# Minibinder mutations against shikimate kinase

The target is shikimate kinase from Chloroflexota.

Target sequence: MPLRNLVITGFVGTGKTTVARILARRLGRPFLDFDEEIARRAGRSIPEIFDQDGEAAFRAMEAALCREWSTPRGWVLATGGGTCLHPANRAALAAGGHLFFLYADLNEVARRLADATDRPLLRLRPGETLLERLQALWNAREAAYRAIPHWVDTTGRSPEAVAEEILQRLHELERTDDDDPHRGPDPTL

Starting binder: SMTEREAAILFYKLAWPINKLQDLNKRLPEAEEAGDEEEARRIRRERAEELRPHAGLFEEYEEYLRS

Here is the predicted structure of the unmutated complex.
């Protein structure tokens, strides 16, 4: 069995690209960010794709990438938070790899969003506006996210600590992959 | 004010630059601490490029949050 991909997805503000990049470096594996790849292929930023071509066009490009990555290639992949909401995308990525979903306490997500942009209005406001919107988004998506096999709580944790947990769990999953009867003997560990 | 669907689309459009900025903000001090000035300059340029083209989206979302 060829080496399965490691797929990092997650809710907004959970650091999925950062965690995935650390994992790729520590594993010595190639890295692809799906949103960056879509933007590169389109020659435009994600917001420009939405404005010029519409959400459906973006989702079609997203689905096409998921199909392309439905086979094991030994890459680390980071996806946007909406990619794995669609069952066909989730199934395609799972066929080629191991999926990890990053989440965090929503109060912390709100603080991370404000800090990342350095914009005062995106800082945690009195909780009823931003936090309510984040809660509504989470509530709308939670059932689809629950279909992702491996959940990782990032609340109060460094990206390095999160990556370490994923490495440990990936190691166990890859031992199971190595037991595939169609794969030749592994001469070393 | 905008519809809930329009707000969800706007929020998704913001998620891309936010995710990239989080990564750049993690990497910048690492490059500085390592003394890799060329990488540090590259990261600062990338961060500026993410903020500048998306400023209007942040303003739209801030207006939505106020509504």
């Amino acid at each position: 069995m060829p080496l399965r991909n490691l797929v990092i997805t997650g809710f907004v503000g959970t650091g999925k690209t950062t965690v995935a990049r650390i994992l790729a470096r520590r594993l010595g594996r190639p890295f692809l960010d799906f949103d960056e790849e879509i933007a590169r292929r389109a020659g435009r930023s994600i917001p420009e794709i939405f404005d010029q071509d519409g959400e459906a066009a973006f989702r079609a490009m997203e689905a096409a990438l998921c199909r392309e990555w439905s086979t094991p290639r030994g890459w680390v992949l980071a996806t946007g938070g909406g990619t794995c909401l669609h069952p066909a995308n989730r199934a395609a990525l799972a066929a080629g790899g191991h999926l990890f979903f990053l989440y965090a306490d929503l109060n912390e997500v709100a603080r991370r969003l404000a800090d990342a942009t350095d914009r005062p209005l995106l800082r945690l406001r009195p909780g009823e506006t931003l936090l309510e919107r984040l809660q509504a988004l989470w509530n709308a998506r939670e059932a689809a996210y629950r279909a992702i096999p491996h959940w990782v709580d990032t609340t109060g944790r460094s990206p390095e600590a999160v990556a370490e947990e994923i490495l440990q769990r990936l190691h166990e999953l890859e031992r199971t992959d190595d037991d595939d009867p169609h794969r030749g003997p592994d001469p070393t560990l | 004010s905008m519809t809930e669907r329009e707000a969800a689309i706007l929020f998704y459009k913001l998620a891309w630059p936010i995710n990239k900025l989080q990564d750049l903000n993690k990497r910048l001090p690492e490059a500085e601490e390592a003394g890799d000035e060329e990488e540090a300059r590259r990261i600062r340029r990338e961060r500026a490029e993410e903020l500048r083209p998306h400023a209007g989206l942040f303003e739209e979302y801030e207006e939505y949050l106020r509504s």

Every structure and binding effect here is computed rather than measured.

## The binder's third helix and position 16

What happens when the starting binder, the first incumbent, takes Y61R and E62A?

Result: Predicted affinity is about the same, so the incumbent stays. Both third-helix positions lose their packing around target Leu122, and the salt bridge from Glu62 to target Arg119 disappears. The mutant adopts a different pose, which may offset these losses.

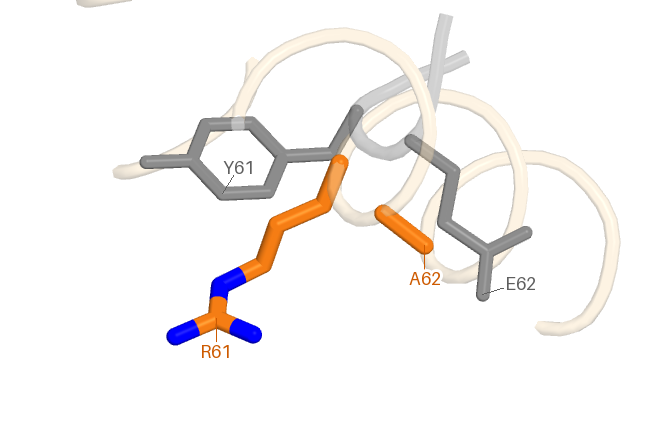
Y61R and E62A, with the old binder laid onto the new pose; close-ups show old side chains gray, new ones orange and target residues blue, though none is near enough here. Only one of the repeated predictions is pictured each time, with dashes for its possible hydrogen bonds; the description keeps to bonds found in a majority of the models.

How does pairing W16Y, in the first helix, with Y61F fare?

Result: Predicted affinity is far higher, and this mutant becomes the incumbent. Trp16 lay against target Asp35, Ala39 and Ser45 through Pro47; the smaller Tyr16 meets Asp35, Glu36 and Ile46. Phe61 has no stable contact in this model, while binder Arg5 gains a salt bridge to target Glu55. Neither mutation can be credited alone.

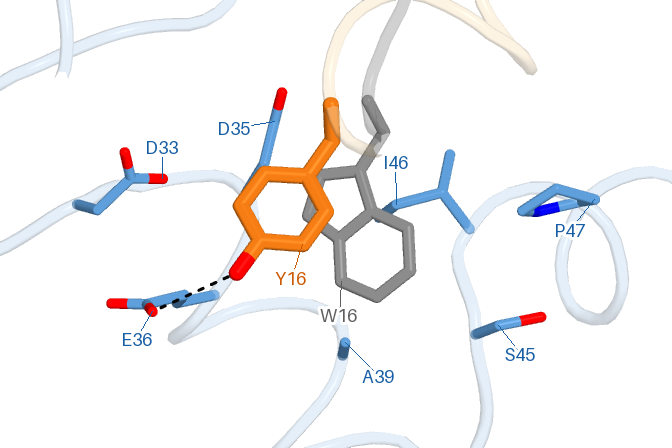
W16Y beside target Asp35, Glu36, Ile46 and Pro47.

What does E62Q do in the third helix?

Result: It lowers predicted affinity and is dropped. Glutamine still touches target Leu121 but loses Leu122 and the salt bridge to Arg119. Its size is close to glutamate's, so charge probably matters in this pose.

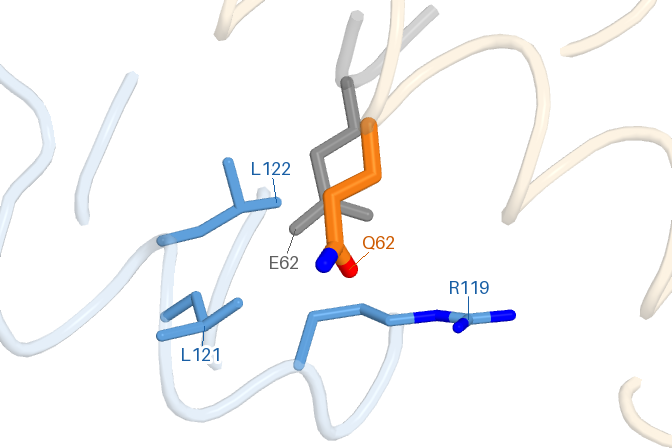
E62Q near target Arg119, Leu121 and Leu122.

And E62D at the same position?

Result: Predicted affinity holds about level, and Glu62 stays. The shorter aspartate gives up target Arg119, Leu121 and Leu122 but pairs with Arg123. This arginine-bearing stretch appears to accept either acid.

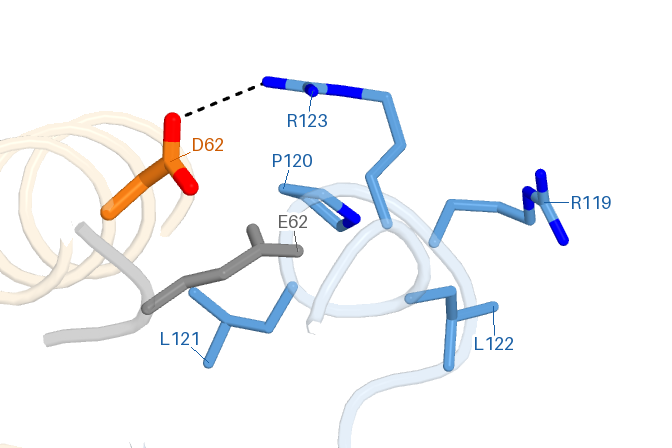
E62D alongside target Arg119 through Arg123.

## Along the first helix

What follows from D23W in the first helix and S67E at the binder's tip?

Result: The mutant has far lower predicted affinity and is set aside. Asp23 hydrogen-bonded to target Thr18 and paired with Arg21, while binder Ser67 hydrogen-bonded to target Arg133. The mutant cannot be placed reliably. A bulky ring may suit the polar site poorly, but either mutation could be responsible.

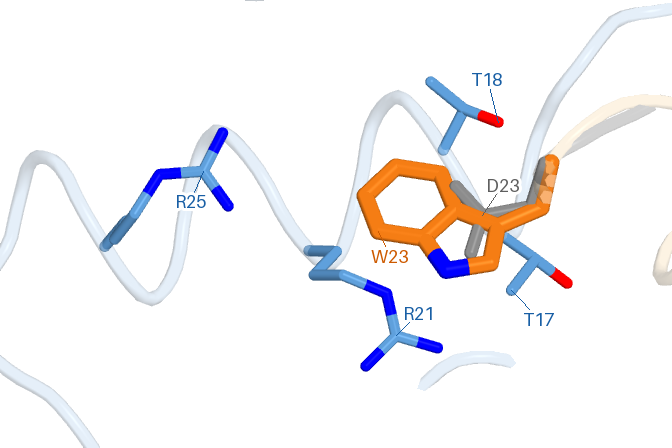
D23W laid onto the earlier pose, near target Thr17, Thr18 and Arg21.

How does Y12W compare?

Result: Predicted affinity is far lower, so Tyr12 stays. Tyrosine nestled against target Phe50, Phe58 and Arg59, hydrogen-bonding to the arginine. No trustworthy pose emerges with tryptophan, whose larger ring may not fit there.

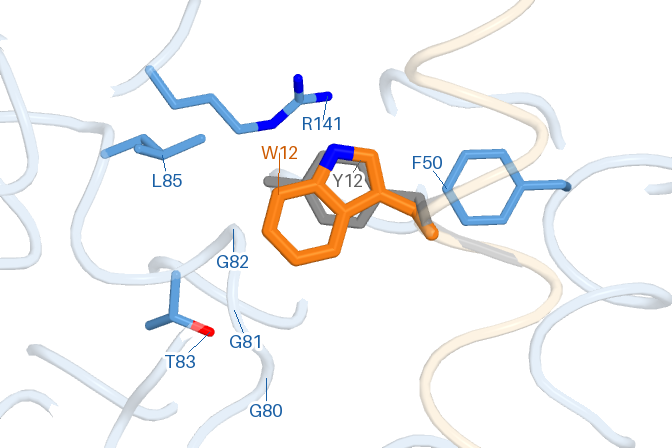
Y12W laid onto the earlier pose, near target Phe50, Gly82 and Arg141.

What about K26Y, further along this helix?

Result: Higher predicted affinity makes this the incumbent. Lys26 touched target Thr18 and Pro159 and formed a salt bridge with Glu160. Tyr26 keeps all three partners, now hydrogen-bonding to Glu160, and adds target Ile22. Its ring plausibly supplies broader packing while the hydroxyl preserves a polar link. Binder Glu30 also gains a salt bridge to target Arg25.

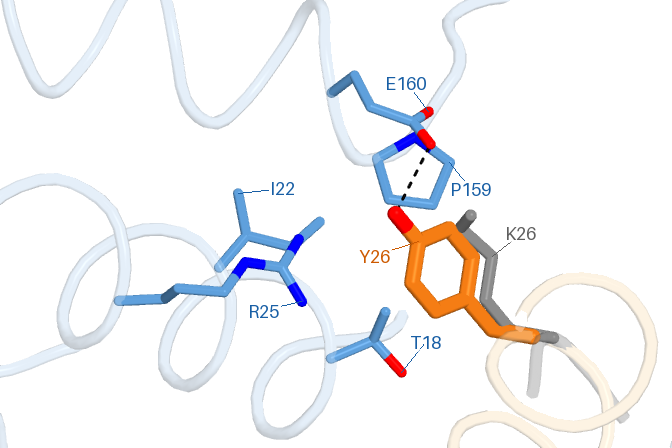
K26Y among target Thr18, Ile22, Pro159 and Glu160.

## The target's leucine patch and Phe50 surface

What is the effect of F61Q in the third helix?

Result: Predicted affinity is lower, and Phe61 is retained. In the current incumbent its ring rests on target Leu122 and Leu130, whereas glutamine finds no lasting partner. In this pose, the leucines seem to prefer a nonpolar neighbour.

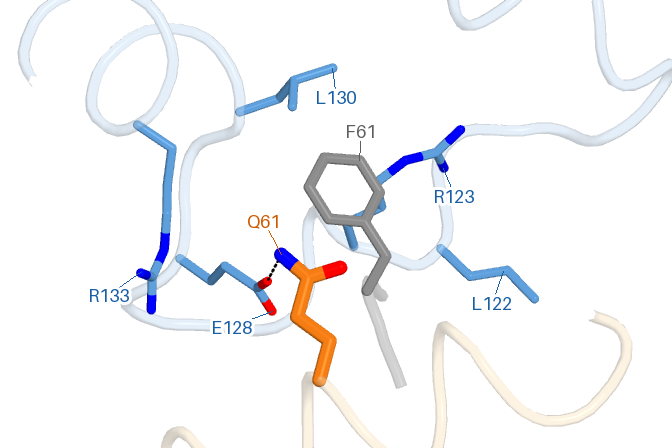
F61Q near target Leu122, Leu130 and Arg133.

How do Y12E and F58L perform together?

Result: Predicted affinity barely moves, and neither is kept. Tyr12 touched target Ile46, Phe50, Phe58 and Gly82 and hydrogen-bonded to target Glu62. Glu12 keeps Phe50 and forms salt bridges with target Arg59 and Arg141. Binder Leu58 meets target Thr117 and Arg119, as phenylalanine did. The mutations may both be neutral, or may cancel.

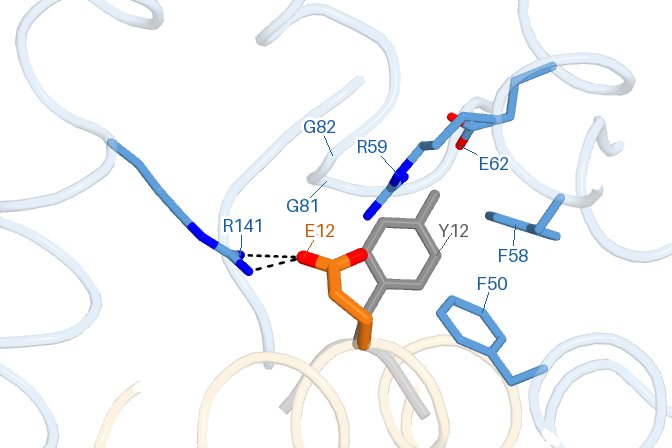
Y12E beside target Phe50, Arg59 and Arg141.

What comes of K13H in the first helix with L65R in the third?

Result: The pair lowers predicted affinity and is dropped. His13 keeps target Pro47, loses Phe50 and trades lysine's salt bridge to Asp51 for a hydrogen bond. Arg65 loses leucine's packing against target Thr129 and Leu130, and the pose shifts. Weaker charge pairing and lost nonpolar contact could both contribute.

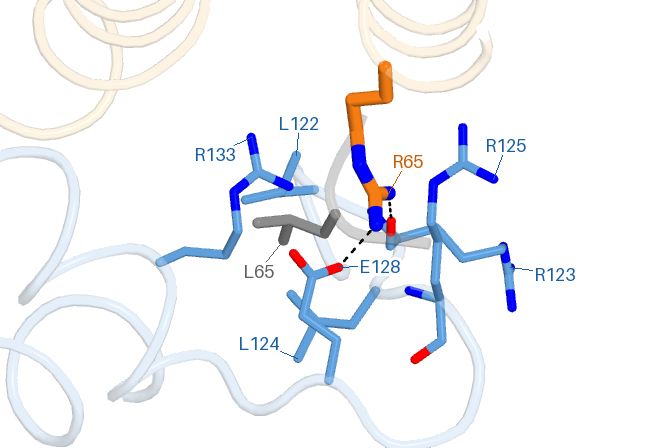
L65R near target Leu122 through Arg125, with the old binder laid onto the new pose.

## The first helix and its polar neighbours

How does the incumbent respond to I9H and R27E?

Result: Predicted affinity is far lower, so the incumbent stands. His9 retains isoleucine's contact with target Phe50 but loses Glu55, as does binder Arg5. Glu27 removes a like-charge encounter with target Arg21 without forming a stable pair. Disruption around Glu55 may contribute, though the contacts do not clearly explain so large a drop.

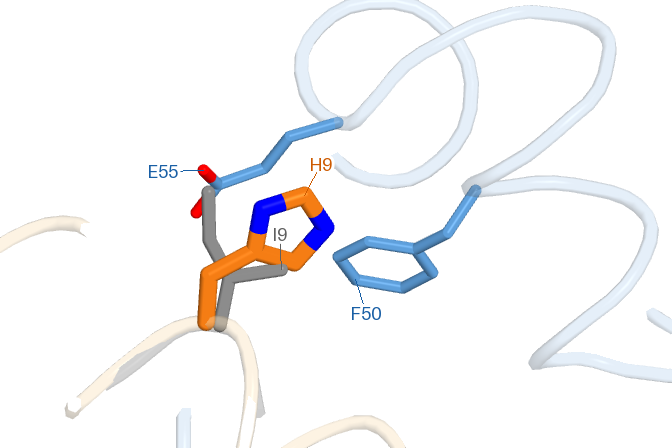
I9H next to target Phe50 and Glu55.

What does Y26Q change?

Result: Glutamine gives lower predicted affinity, and Tyr26 stays. Gln26 still touches target Thr18 and hydrogen-bonds to Glu160, but loses the ring's packing against Ile22, Pro159 and Glu160. Binder Glu30 also parts from target Arg25. The hydrogen bond alone apparently cannot replace tyrosine.

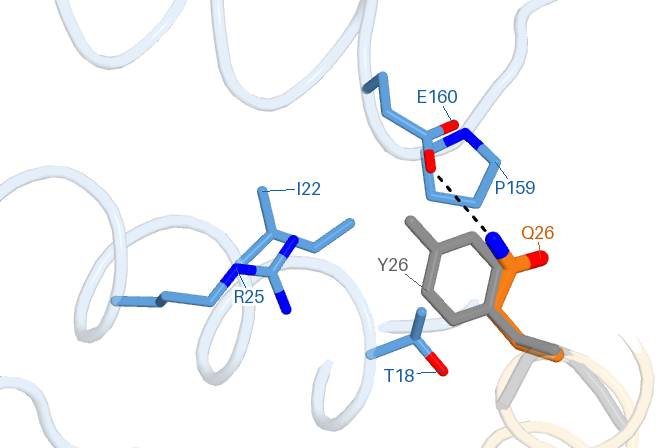
Y26Q among target Thr18, Ile22, Pro159 and Glu160.

What about Y26L combined with A8Q?

Result: With far lower predicted affinity, this mutant is discarded. Leu26 keeps target Thr18 and Pro159 but loses Ile22 and Glu160, consistent with its shorter reach and missing hydroxyl. Gln8, like alanine, only grazes the target near Leu137 and Arg141, although its share of the effect is unknown.

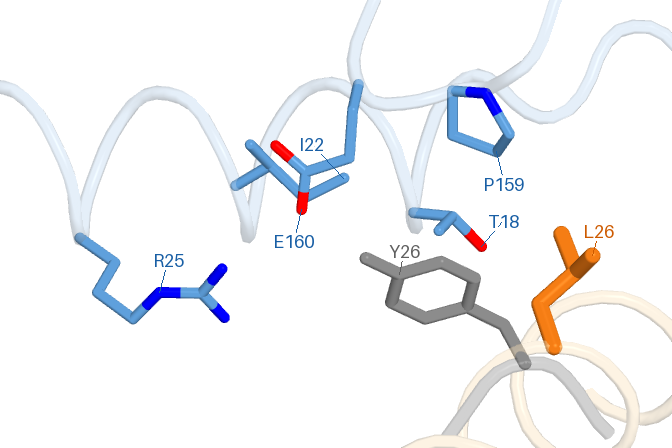
Y26L with target Thr18, Ile22, Pro159 and Glu160.

Where do N19D and the third-helix mutation Y64D lead?

Result: Predicted affinity is lower, and neither carries forward. Asn19 hydrogen-bonded to the backbone and side chain of target Thr17. Asp19 instead pairs with target Lys16 but sits near the like-charged Asp35. Binder Asp64 replaces ring packing against target Arg133 with a salt bridge. The new charge pairs seemingly fail to repay what is lost.

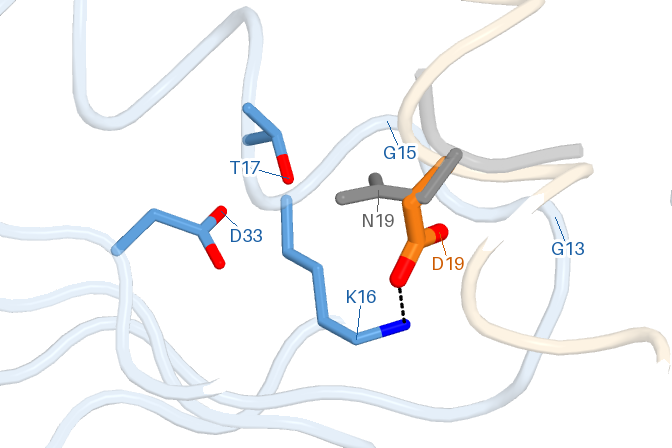
N19D near target Lys16, Thr17 and Asp33.

How does Y12E fare alongside P29K?

Result: Predicted affinity is higher, and both mutations join the incumbent. Glu12 again exchanges most of tyrosine's contacts for salt bridges with target Arg59 and Arg141, keeping Phe50. Neither proline nor lysine at binder position 29 contacts the target consistently, but removing proline may steady the helix. Their separate contributions remain unresolved.

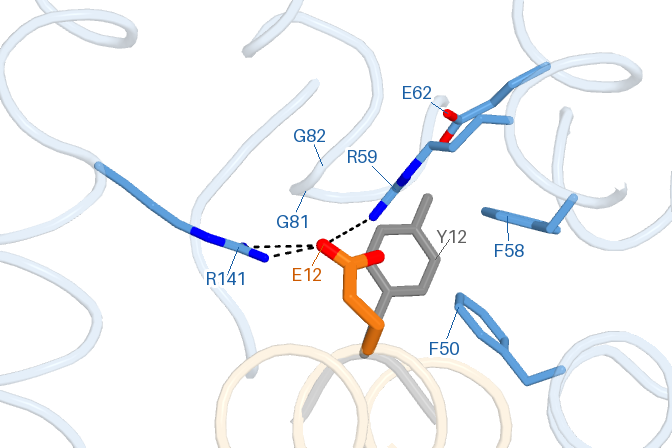
Y12E with target Phe50, Arg59 and Arg141.

What happens with F11L and Y26N, both in the first helix?

Result: The mutant has lower predicted affinity, so binder Phe11 and Tyr26 stay. Phe11 rests against target Arg133, Leu134 and Leu137, whereas the smaller leucine reaches only Leu137. Binder Asn26 keeps target Thr18 but loses Ile22, Pro159 and Glu160, including the hydrogen bond. Reduced packing at either site could explain the drop.

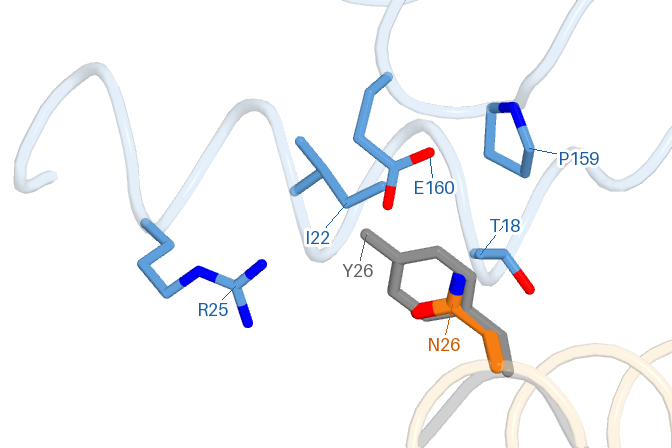
Y26N near target Thr18, Ile22, Pro159 and Glu160.

## What the target wants from a binder

The best design carries Y12E, W16Y, K26Y, P29K and Y61F. Its interface is confidently modelled, and its predicted affinity is far higher than the starting binder's.

Best sequence: SMTEREAAILFEKLAYPINKLQDLNYRLKEAEEAGDEEEARRIRRERAEELRPHAGLFEEFEEYLRS

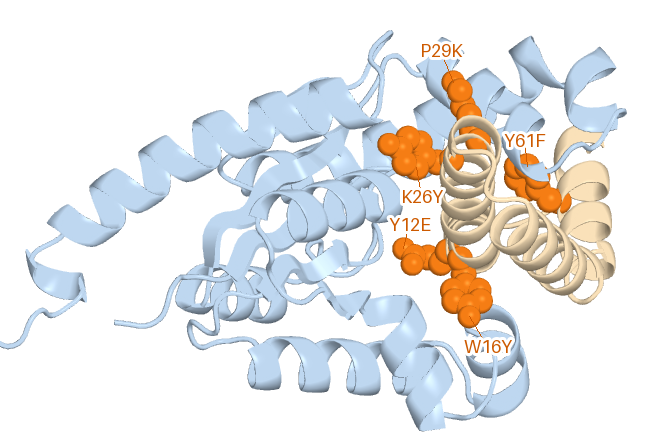
The whole final complex, with the target pale blue, the binder pale orange and side chains that differ from the start as orange spheres.

On the binder's first helix, the predictions favor tyrosine at 26, combining packing against target Ile22 and Pro159 with a hydrogen bond to Glu160. Position 12 accommodates tyrosine or a glutamate that reaches target Arg59 and Arg141. Paired mutations give less direct support for binder Tyr16, nonpolar Ile9 and Phe11, positive Lys13, and compact, polar Asn19 and Asp23.

On the third helix, they favor a nonpolar ring at 61 against the target's leucines, an acid at 62 near its arginines, and probably leucine at 65. They disfavor tryptophan at 12 and possibly 23, and glutamine at 26, 61 or 62. A new salt bridge does not guarantee higher predicted affinity when it displaces packing or hydrogen bonds.